The starting design was a 78-residue helical minibinder set against a Bacteroidales toxin of the PemK/MazF family, part of a type II toxin-antitoxin system. All structures and binding effects described here were computed, not measured.

Target sequence: MVVSSVEQREIVEVPFIMPDGSILPHPALVISRNELQEDEDGMFYAVLISTKNHFPEYTIKIQDEWLNKPLGKQSFFITHLVNMFNVSDVMKRNNRFIKKNHFDEVIDVIINNIIG

Starting binder sequence: MDEERVKEIILRVVFKGEELTEEDKKIIAPFFTPKQFADVVRFLKRLKKTASPEVVEFKAEFTVEQKALQLEYFKKDQ

Folding the sequences together gives this model.
């Protein structure tokens, strides 16, 4: 699959290196503005998603109604895990998006609880 | 400890243009695929054109720290 761009508020699957060295696709929420991709040769930032809640003070429980397509398992935005990716890293897309008002809440958590 | 070595490898490639040794490749492999590493280097080389060395060093450090946190988080899923 050739990916030329992703959208802010889109959930895409990106490569994650497992402890044994294998690479698995893993969901992540695109948080950066679309202009960053154009300005920086496909670069974007995303918050990782997991079914595990190892650090509850840094996670946001995802509600099915926040997404146009639910994830199918109880999942969490892991707000302290923000990583840089390239659009060419995207392994899988499912046309999945978070609604704007809930996206803004996630961004507020990142700004206030991780940055501040 | 490996975070600091990974950061040092990134900065050496970005500022001095040196090739990765086979030892370097082993040290960075848990943190980056070869493509991911190349993308990080490319970004930092572009950043170097407009930002101070201190900013480039901070960004390299931040990137490695985020990868390390990601690795630790998903180790618990073993």
């Amino acid at each position: 699959m050739v990916v030329s761009s992703v959208e802010q508020r889109e959930i895409v699957e990106v490569p994650f290196i497992m402890p044994d060295g294998s690479i698995l696709p893993h969901p992540a929420l695109v948080i950066s503005r679309n202009e960053l991709q154009e300005d920086e040769d496909g670069m974007f930032y995303a918050v990782l998603i997991s079914t595990k809640n190892h650090f509850p003070e840094y996670t946001i429980k995802i509600q099915d109604e926040w997404l146009n397509k639910p994830l199918g398992k109880q999942s969490f935005f892991i707000t302290h895990l923000v990583n840089m990716f390239n659009v060419s890293d995207v392994m899988k897309r499912n046309n999945r998006f978070i609604k704007k008002n809930h996206f803004d809440e996630v961004i507020d958590v990142i700004i206030n609880n991780i940055i501040g | 400890m490996d975070e600091e070595r990974v950061k040092e490898i990134i900065l050496r490639v970005v500022f001095k243009g040196e090739e990765l040794t086979e030892e370097d490749k082993k040290i960075i492999a848990p943190f980056f695929t070869p493509k991911q590493f190349a993308d990080v280097v490319r970004f930092l080389k572009r950043l170097k054109k407009t930002a101070s060395p201190e900013v480039v060093e901070f960004k390299a450090e931040f990137t490695v720290e985020q990868k390390a946190l990601q690795l630790e988080y998903f180790k618990k899923d073993q």

The binder met the target mainly through helices 3 and 4. On helix 3, K35, R42 and R46 formed salt bridges with target D89, D41 and E40, respectively, while F43 rested against target E40, M43 and M84. Helix 4 laid Q66 and Q70 along the target's strands and placed Y73 and F74 among its aromatic and aliphatic side chains. This design served as the first lead, and each mutant was built on the current lead and compared with it.

## Mutant 1: Q70L

The predicted effect of Q70L was strongly negative. In the lead, this helix 4 glutamine lay against target F16 and L48 and formed a hydrogen bond with target N83. Leucine is of similar size but has no amide, so it may have left N83 without a polar partner. The mutant could not be placed reliably on the target, so its contacts were unknown. Q70 was retained.

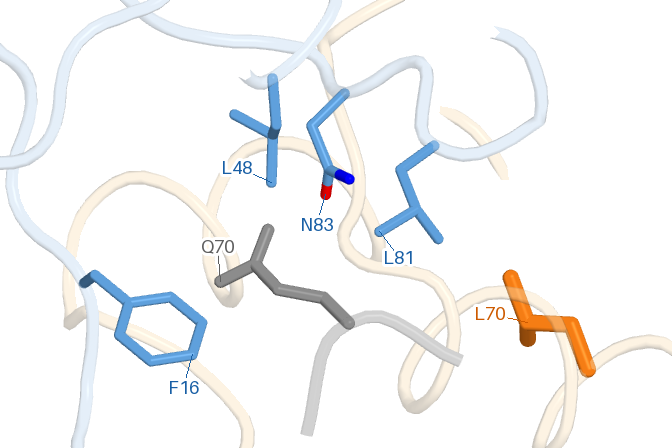
Q70L overlaid on the earlier design's pose near target F16, L48, L81 and N83, with the old side chain in gray, the new one in orange and target residues in blue. The close-ups each come from a single predicted structure, whose polar contacts are dashed; the text follows the consensus of the predictions, so the two can differ.

## Mutant 2: Y73E

Y73E was predicted to be harmful. The helix 4 tyrosine had nestled among target H54, F55, I78, H80 and L81, forming hydrogen bonds to the backbone of target K52 and H54. No dependable binding mode emerged for the mutant. Glutamate probably filled this site poorly and brought a charge into partly nonpolar surroundings, where shedding water is costly. The starting design remained the lead.

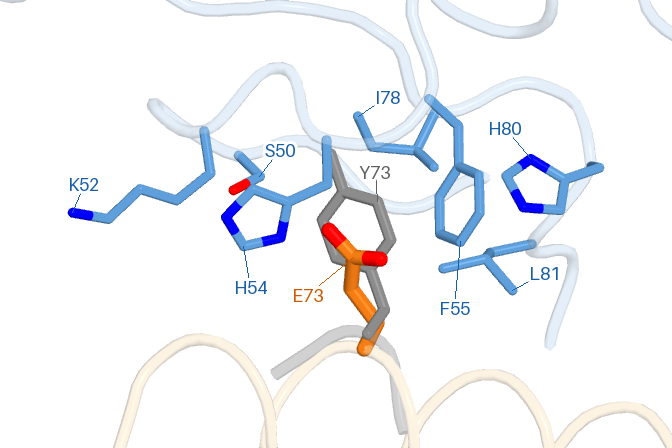
Y73E among target S50, K52, H54, F55, I78, H80 and L81.

## Mutant 3: E65R

With E65R, predicted binding was greatly improved. Neither glutamate nor arginine at this helix 4 position kept a persistent contact with the target, but the interface shifted further along the helix. Binder Y73 gained contact with target L48 and S50, including a hydrogen bond to S50, and gave up its bond to the H54 backbone. Binder F74 lost contact with target S50, as did binder D77 with target K52.

Reversing the charge may have suited the acidic residues of the target site or altered how the helix sat, although no direct contact at position 65 explained the gain. This mutant became the current lead.

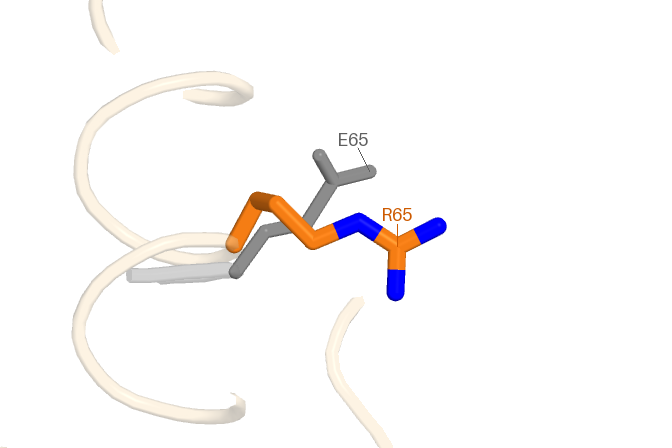
E65R, with no target residue near enough to be drawn.

## Mutant 4: V40I

V40I left predicted binding essentially unchanged. Both side chains reached from helix 3 to target M84, and the mutant added a contact between binder D39 and target M43. The site appeared to have room for an extra methylene group without rewarding it, and V40 was kept.

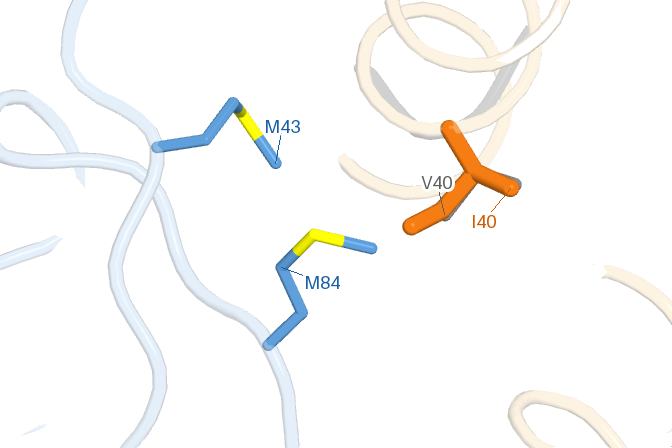
V40I beside target M43 and M84.

## Mutant 5: L69K

L69K was predicted to be tolerated, with no clear gain. Leucine on helix 4 had leaned against target L81, whereas lysine only grazed target H80 and L81. Nearby, binder K67 came into closer contact with target N83. Since a charged residue could replace it, the leucine probably contributed little. The substitution was not carried forward.

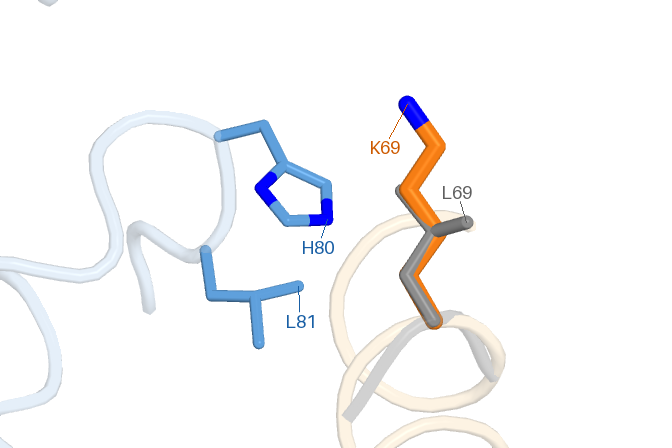
L69K next to target H80 and L81.

## Mutant 6: K67V

The K67V mutant outperformed the current lead in silico. At this helix 4 position, lysine and valine alike made only glancing contact with target N83. Binder D39 gained a contact with target M43, but that had also appeared with V40I and brought no predicted benefit there. A compact, uncharged side chain may have been easier to accommodate here, though the contacts did not establish why. K67V joined E65R in the lead.

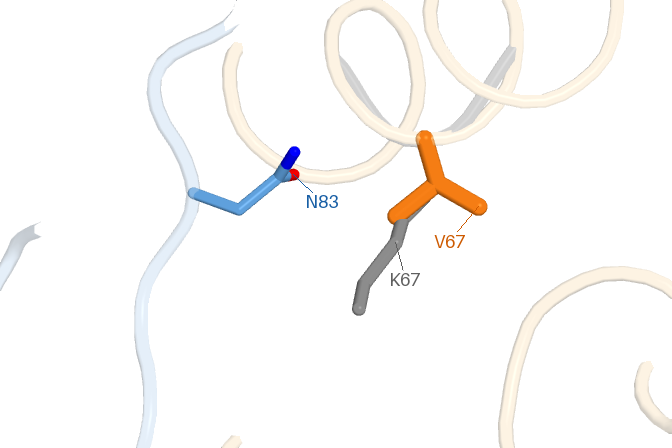
K67V near target N83.

## Mutant 7: K45R

The predicted effect of K45R was neutral. Neither residue at this helix 3 position engaged the target consistently, and the exchange preserved the positive charge, so the target presumably encountered much the same surface. The current lead stood.

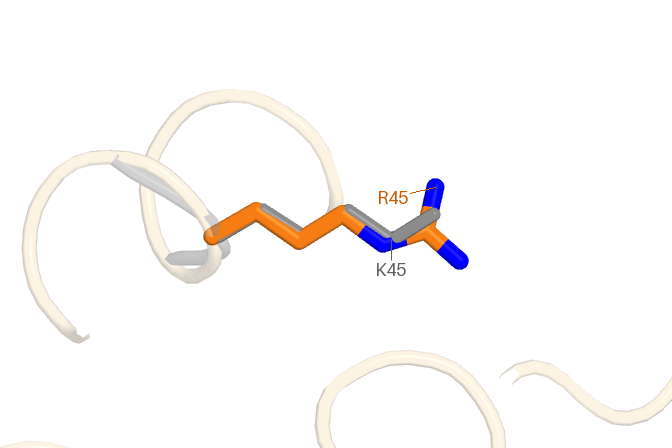
K45R, with no target residue within drawing range.

## Mutant 8: F43Y

Predicted binding was reduced by F43Y. In the current lead, this helix 3 phenylalanine lay against target E40 and M84. Tyrosine kept M84 but exchanged E40 for target M43, and binder D39 lost its own contact with M43. The added hydroxyl needs both space and a polar partner, and it may have pushed the ring into a less favorable position. F43 was retained.

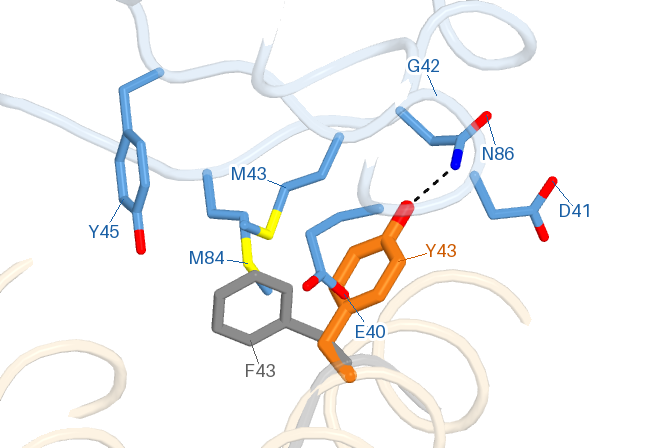
F43Y with surrounding target residues, including E40, M43, Y45 and M84.

## Mutant 9: F74V

F74V was predicted to be severely damaging. The helix 4 phenylalanine had spanned target F16, M18, P19, H26 and L48, while valine reached only F16, M18 and H26. Elsewhere, binder Y73 lost its hydrogen bond to target S50, and binder D39 and K76 lost contact with target M43 and F55, respectively.

New contacts from binder D39, L69 and Q70 to target N86, L81 and N83, respectively, did not compensate. A short, branched side chain probably could not cover this broad, largely hydrophobic patch, and valine's lower helix propensity may have added to the cost. The lead kept F74.

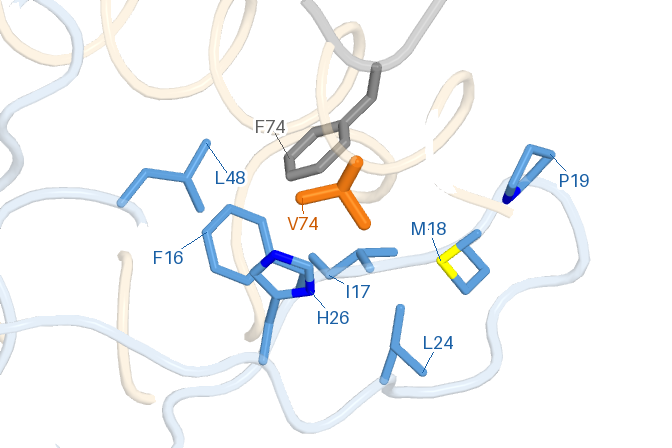
F74V facing target residues that include F16, M18, P19, H26 and L48.

## Mutant 10: D39T/R46E/L69I/Y73F

The combination D39T/R46E/L69I/Y73F underperformed by a wide margin in silico and was set aside. It gave no trustworthy model of the complex, leaving only the lead's contacts as a guide. There, binder D39 touched target M43 and lay near the like-charged target D89, while binder L69 skimmed target H80 and L81. Binder R46 formed a salt bridge with target E40 and a hydrogen bond to the backbone of the target's own D39. Binder Y73 was hydrogen-bonded to target S50 and the K52 backbone.

R46E was a plausible cause, because it would turn attraction to E40 into repulsion. However, Y73F also removed a hydrogen-bonding group, and the four effects could not be separated.

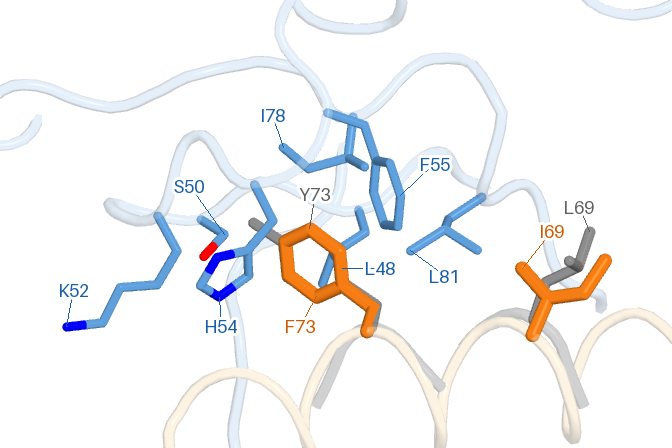
Y73F and L69I with target L48, S50, K52, H54, F55, I78 and L81.

## Mutant 11: E3P/I28V/K45R/K76L

Together, E3P/I28V/K45R/K76L were predicted to be advantageous. Binder positions 3, 28 and 45, on helices 1, 2 and 3, had no lasting target contact before or after. On helix 4, L76 lay against target H54 and F55 as lysine had, and binder V67 gained a backbone hydrogen bond to target N83.

Leucine may have been a better partner for those aromatic rings, and the remote substitutions may have adjusted the fold. K45R had been neutral alone, and no single substitution could be credited. All four passed into the current lead.

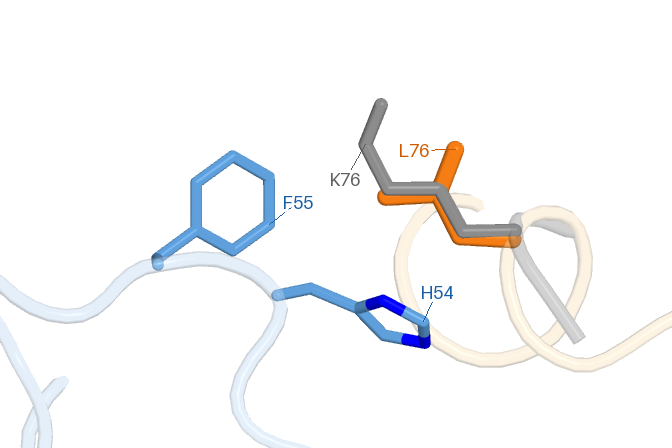
K76L against target H54 and F55.

## Mutant 12: K16N

K16N was predicted to be harmless but offered no advantage. This helix 1 position made no sustained contact with the target as either lysine or asparagine, which suggested that its charge mattered little. It was not adopted.

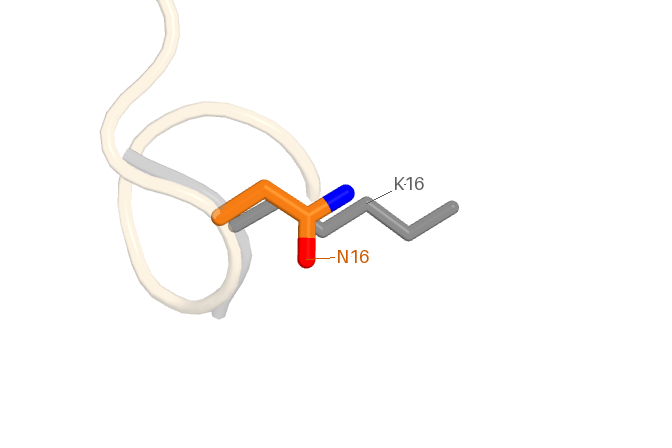
K16N, with no target residue close enough to appear.

## Mutant 13: R42A/R46H/F74I/D77K

Predicted binding was sharply reduced by R42A/R46H/F74I/D77K. In the lead, binder R42 paired with target D41, and binder R46 with target E40 and D41. Binder F74 covered the patch around target F16, and binder D77 touched target K52 and formed a hydrogen bond with target H54.

The mutant's placement was too uncertain to assign contacts. Chemically, alanine and a mostly neutral histidine would give up the salt bridges, isoleucine would lack the ring's reach, and lysine would bring a like charge toward K52. Any of these could have contributed, and none was kept.

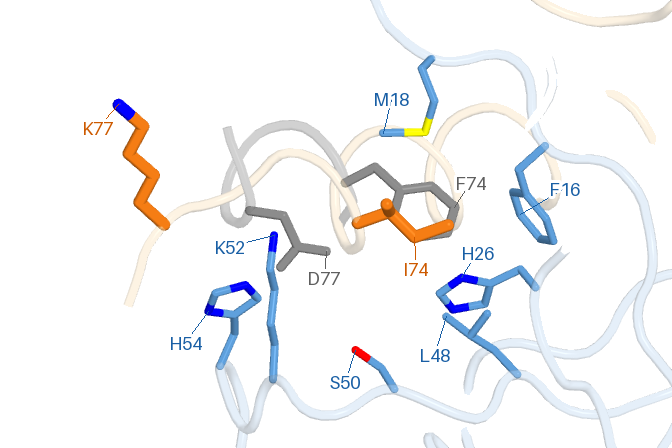
F74I and D77K with target F16, M18, H26, L48, S50, K52 and H54.

## Mutant 14: R46K

With R46K, predicted binding was about the same. Lysine reproduced the arginine's salt bridges to target E40 and D41 and its hydrogen bond to the target D39 backbone. This acidic patch therefore seemed to favor a long, positive side chain without requiring the guanidinium group. R46 stayed in the lead.

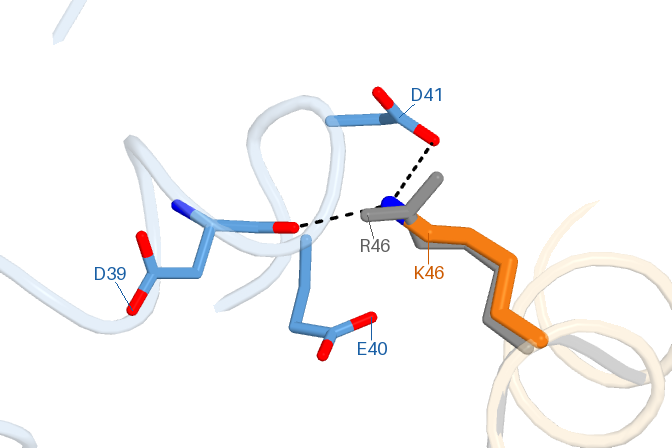
R46K opposite target D39, E40 and D41.

## Mutant 15: K16N/Y73F/L76K/D77N

The net predicted effect of K16N/Y73F/L76K/D77N was neutral, and the lead was not replaced. Binder F73 lacked the tyrosine's hydrogen bonds but still sat among target L48, S50, H54, F55, I78 and L81, and it also touched K52. Binder K76 maintained contact with target H54 and F55, and binder N77 preserved the aspartate's interactions with target K52 and H54. Binder N16 stayed out of the interface, while the backbone bond from binder V67 to target N83 disappeared.

Read alongside Y73E, this suggested that the ring at position 73 mattered more than its hydroxyl. It also cautioned against crediting L76 alone for the earlier gain, although opposing effects could have cancelled here.

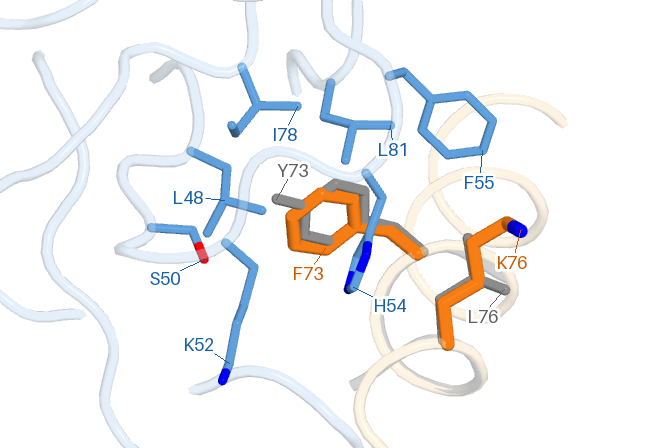
Y73F and L76K near target L48, S50, K52, H54, F55, I78 and L81.

## Mutant 16: K59R/R65Q/V67A/D77N

K59R/R65Q/V67A/D77N, all on helix 4, had a negative predicted effect. Binder R59 kept the lysine's hydrogen bond to target Y45, and N77 again engaged target K52 and H54. Binder Q65, like the arginine, had no regular target partner. Binder A67 only brushed target N83, without the backbone hydrogen bond seen with valine. Positions 65 and 67 were reasonable suspects, since R65 and V67 had each been predicted to help when introduced alone, but this mutant isolated neither. It was not carried forward.

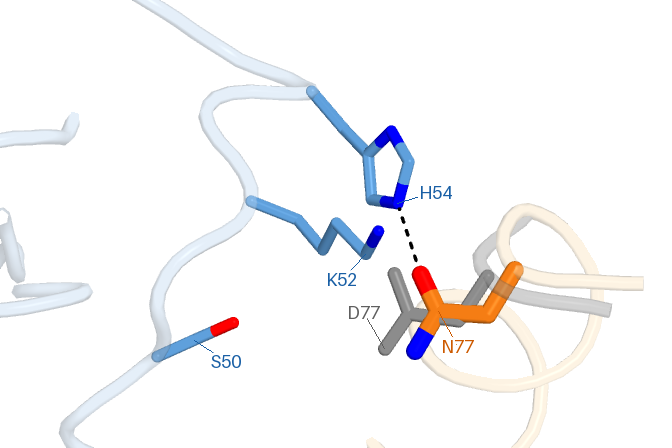
D77N beside target S50, K52 and H54.

## The final design

The best design overall was mutant 11, which differed from the start by E3P/I28V/K45R/E65R/K67V/K76L. It far outperformed the starting design in silico, and its interface was modelled with confidence.

Final binder sequence: MDPERVKEIILRVVFKGEELTEEDKKIVAPFFTPKQFADVVRFLRRLKKTASPEVVEFKAEFTVRQVALQLEYFKLDQ

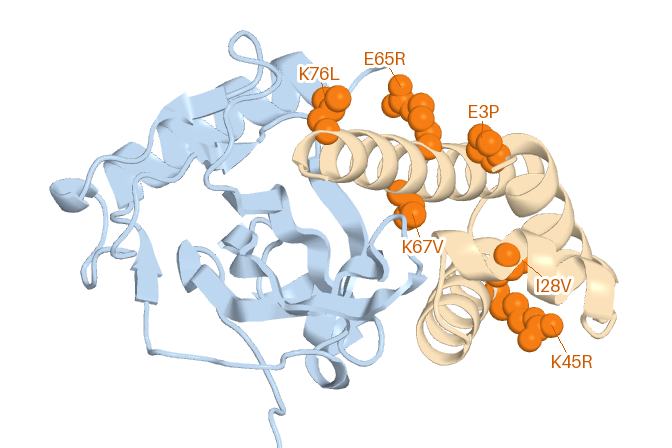
The whole final complex, with the target in pale blue, the binder in pale orange and the side chains that differ from the start as orange spheres.

## What the target wants from a binder

On helix 4, the predictions favored aromatic rings at binder positions 73 and 74, the first in the site lined by target L48, H54, F55, I78 and L81, and the second across target F16, M18, P19 and H26. They favored glutamine at 70, where it could form a hydrogen bond with target N83. Arginine at 65 and valine at 67 were preferred to the original glutamate and lysine despite little direct side-chain contact. Position 69 was more permissive, as were 76 and 77 within a combined mutant.

On helix 3, the favored designs presented positive side chains to target E40, D41 and D89, with either arginine or lysine serving at binder position 46, and held phenylalanine at 43 against target M84. The changes predicted to be worth avoiding were leucine at 70, an acidic residue at 73, a small side chain at 74 and an added hydroxyl at 43. Removing or reversing the positive charges at 42 and 46 also looked unfavorable, though that evidence came only from combined substitutions.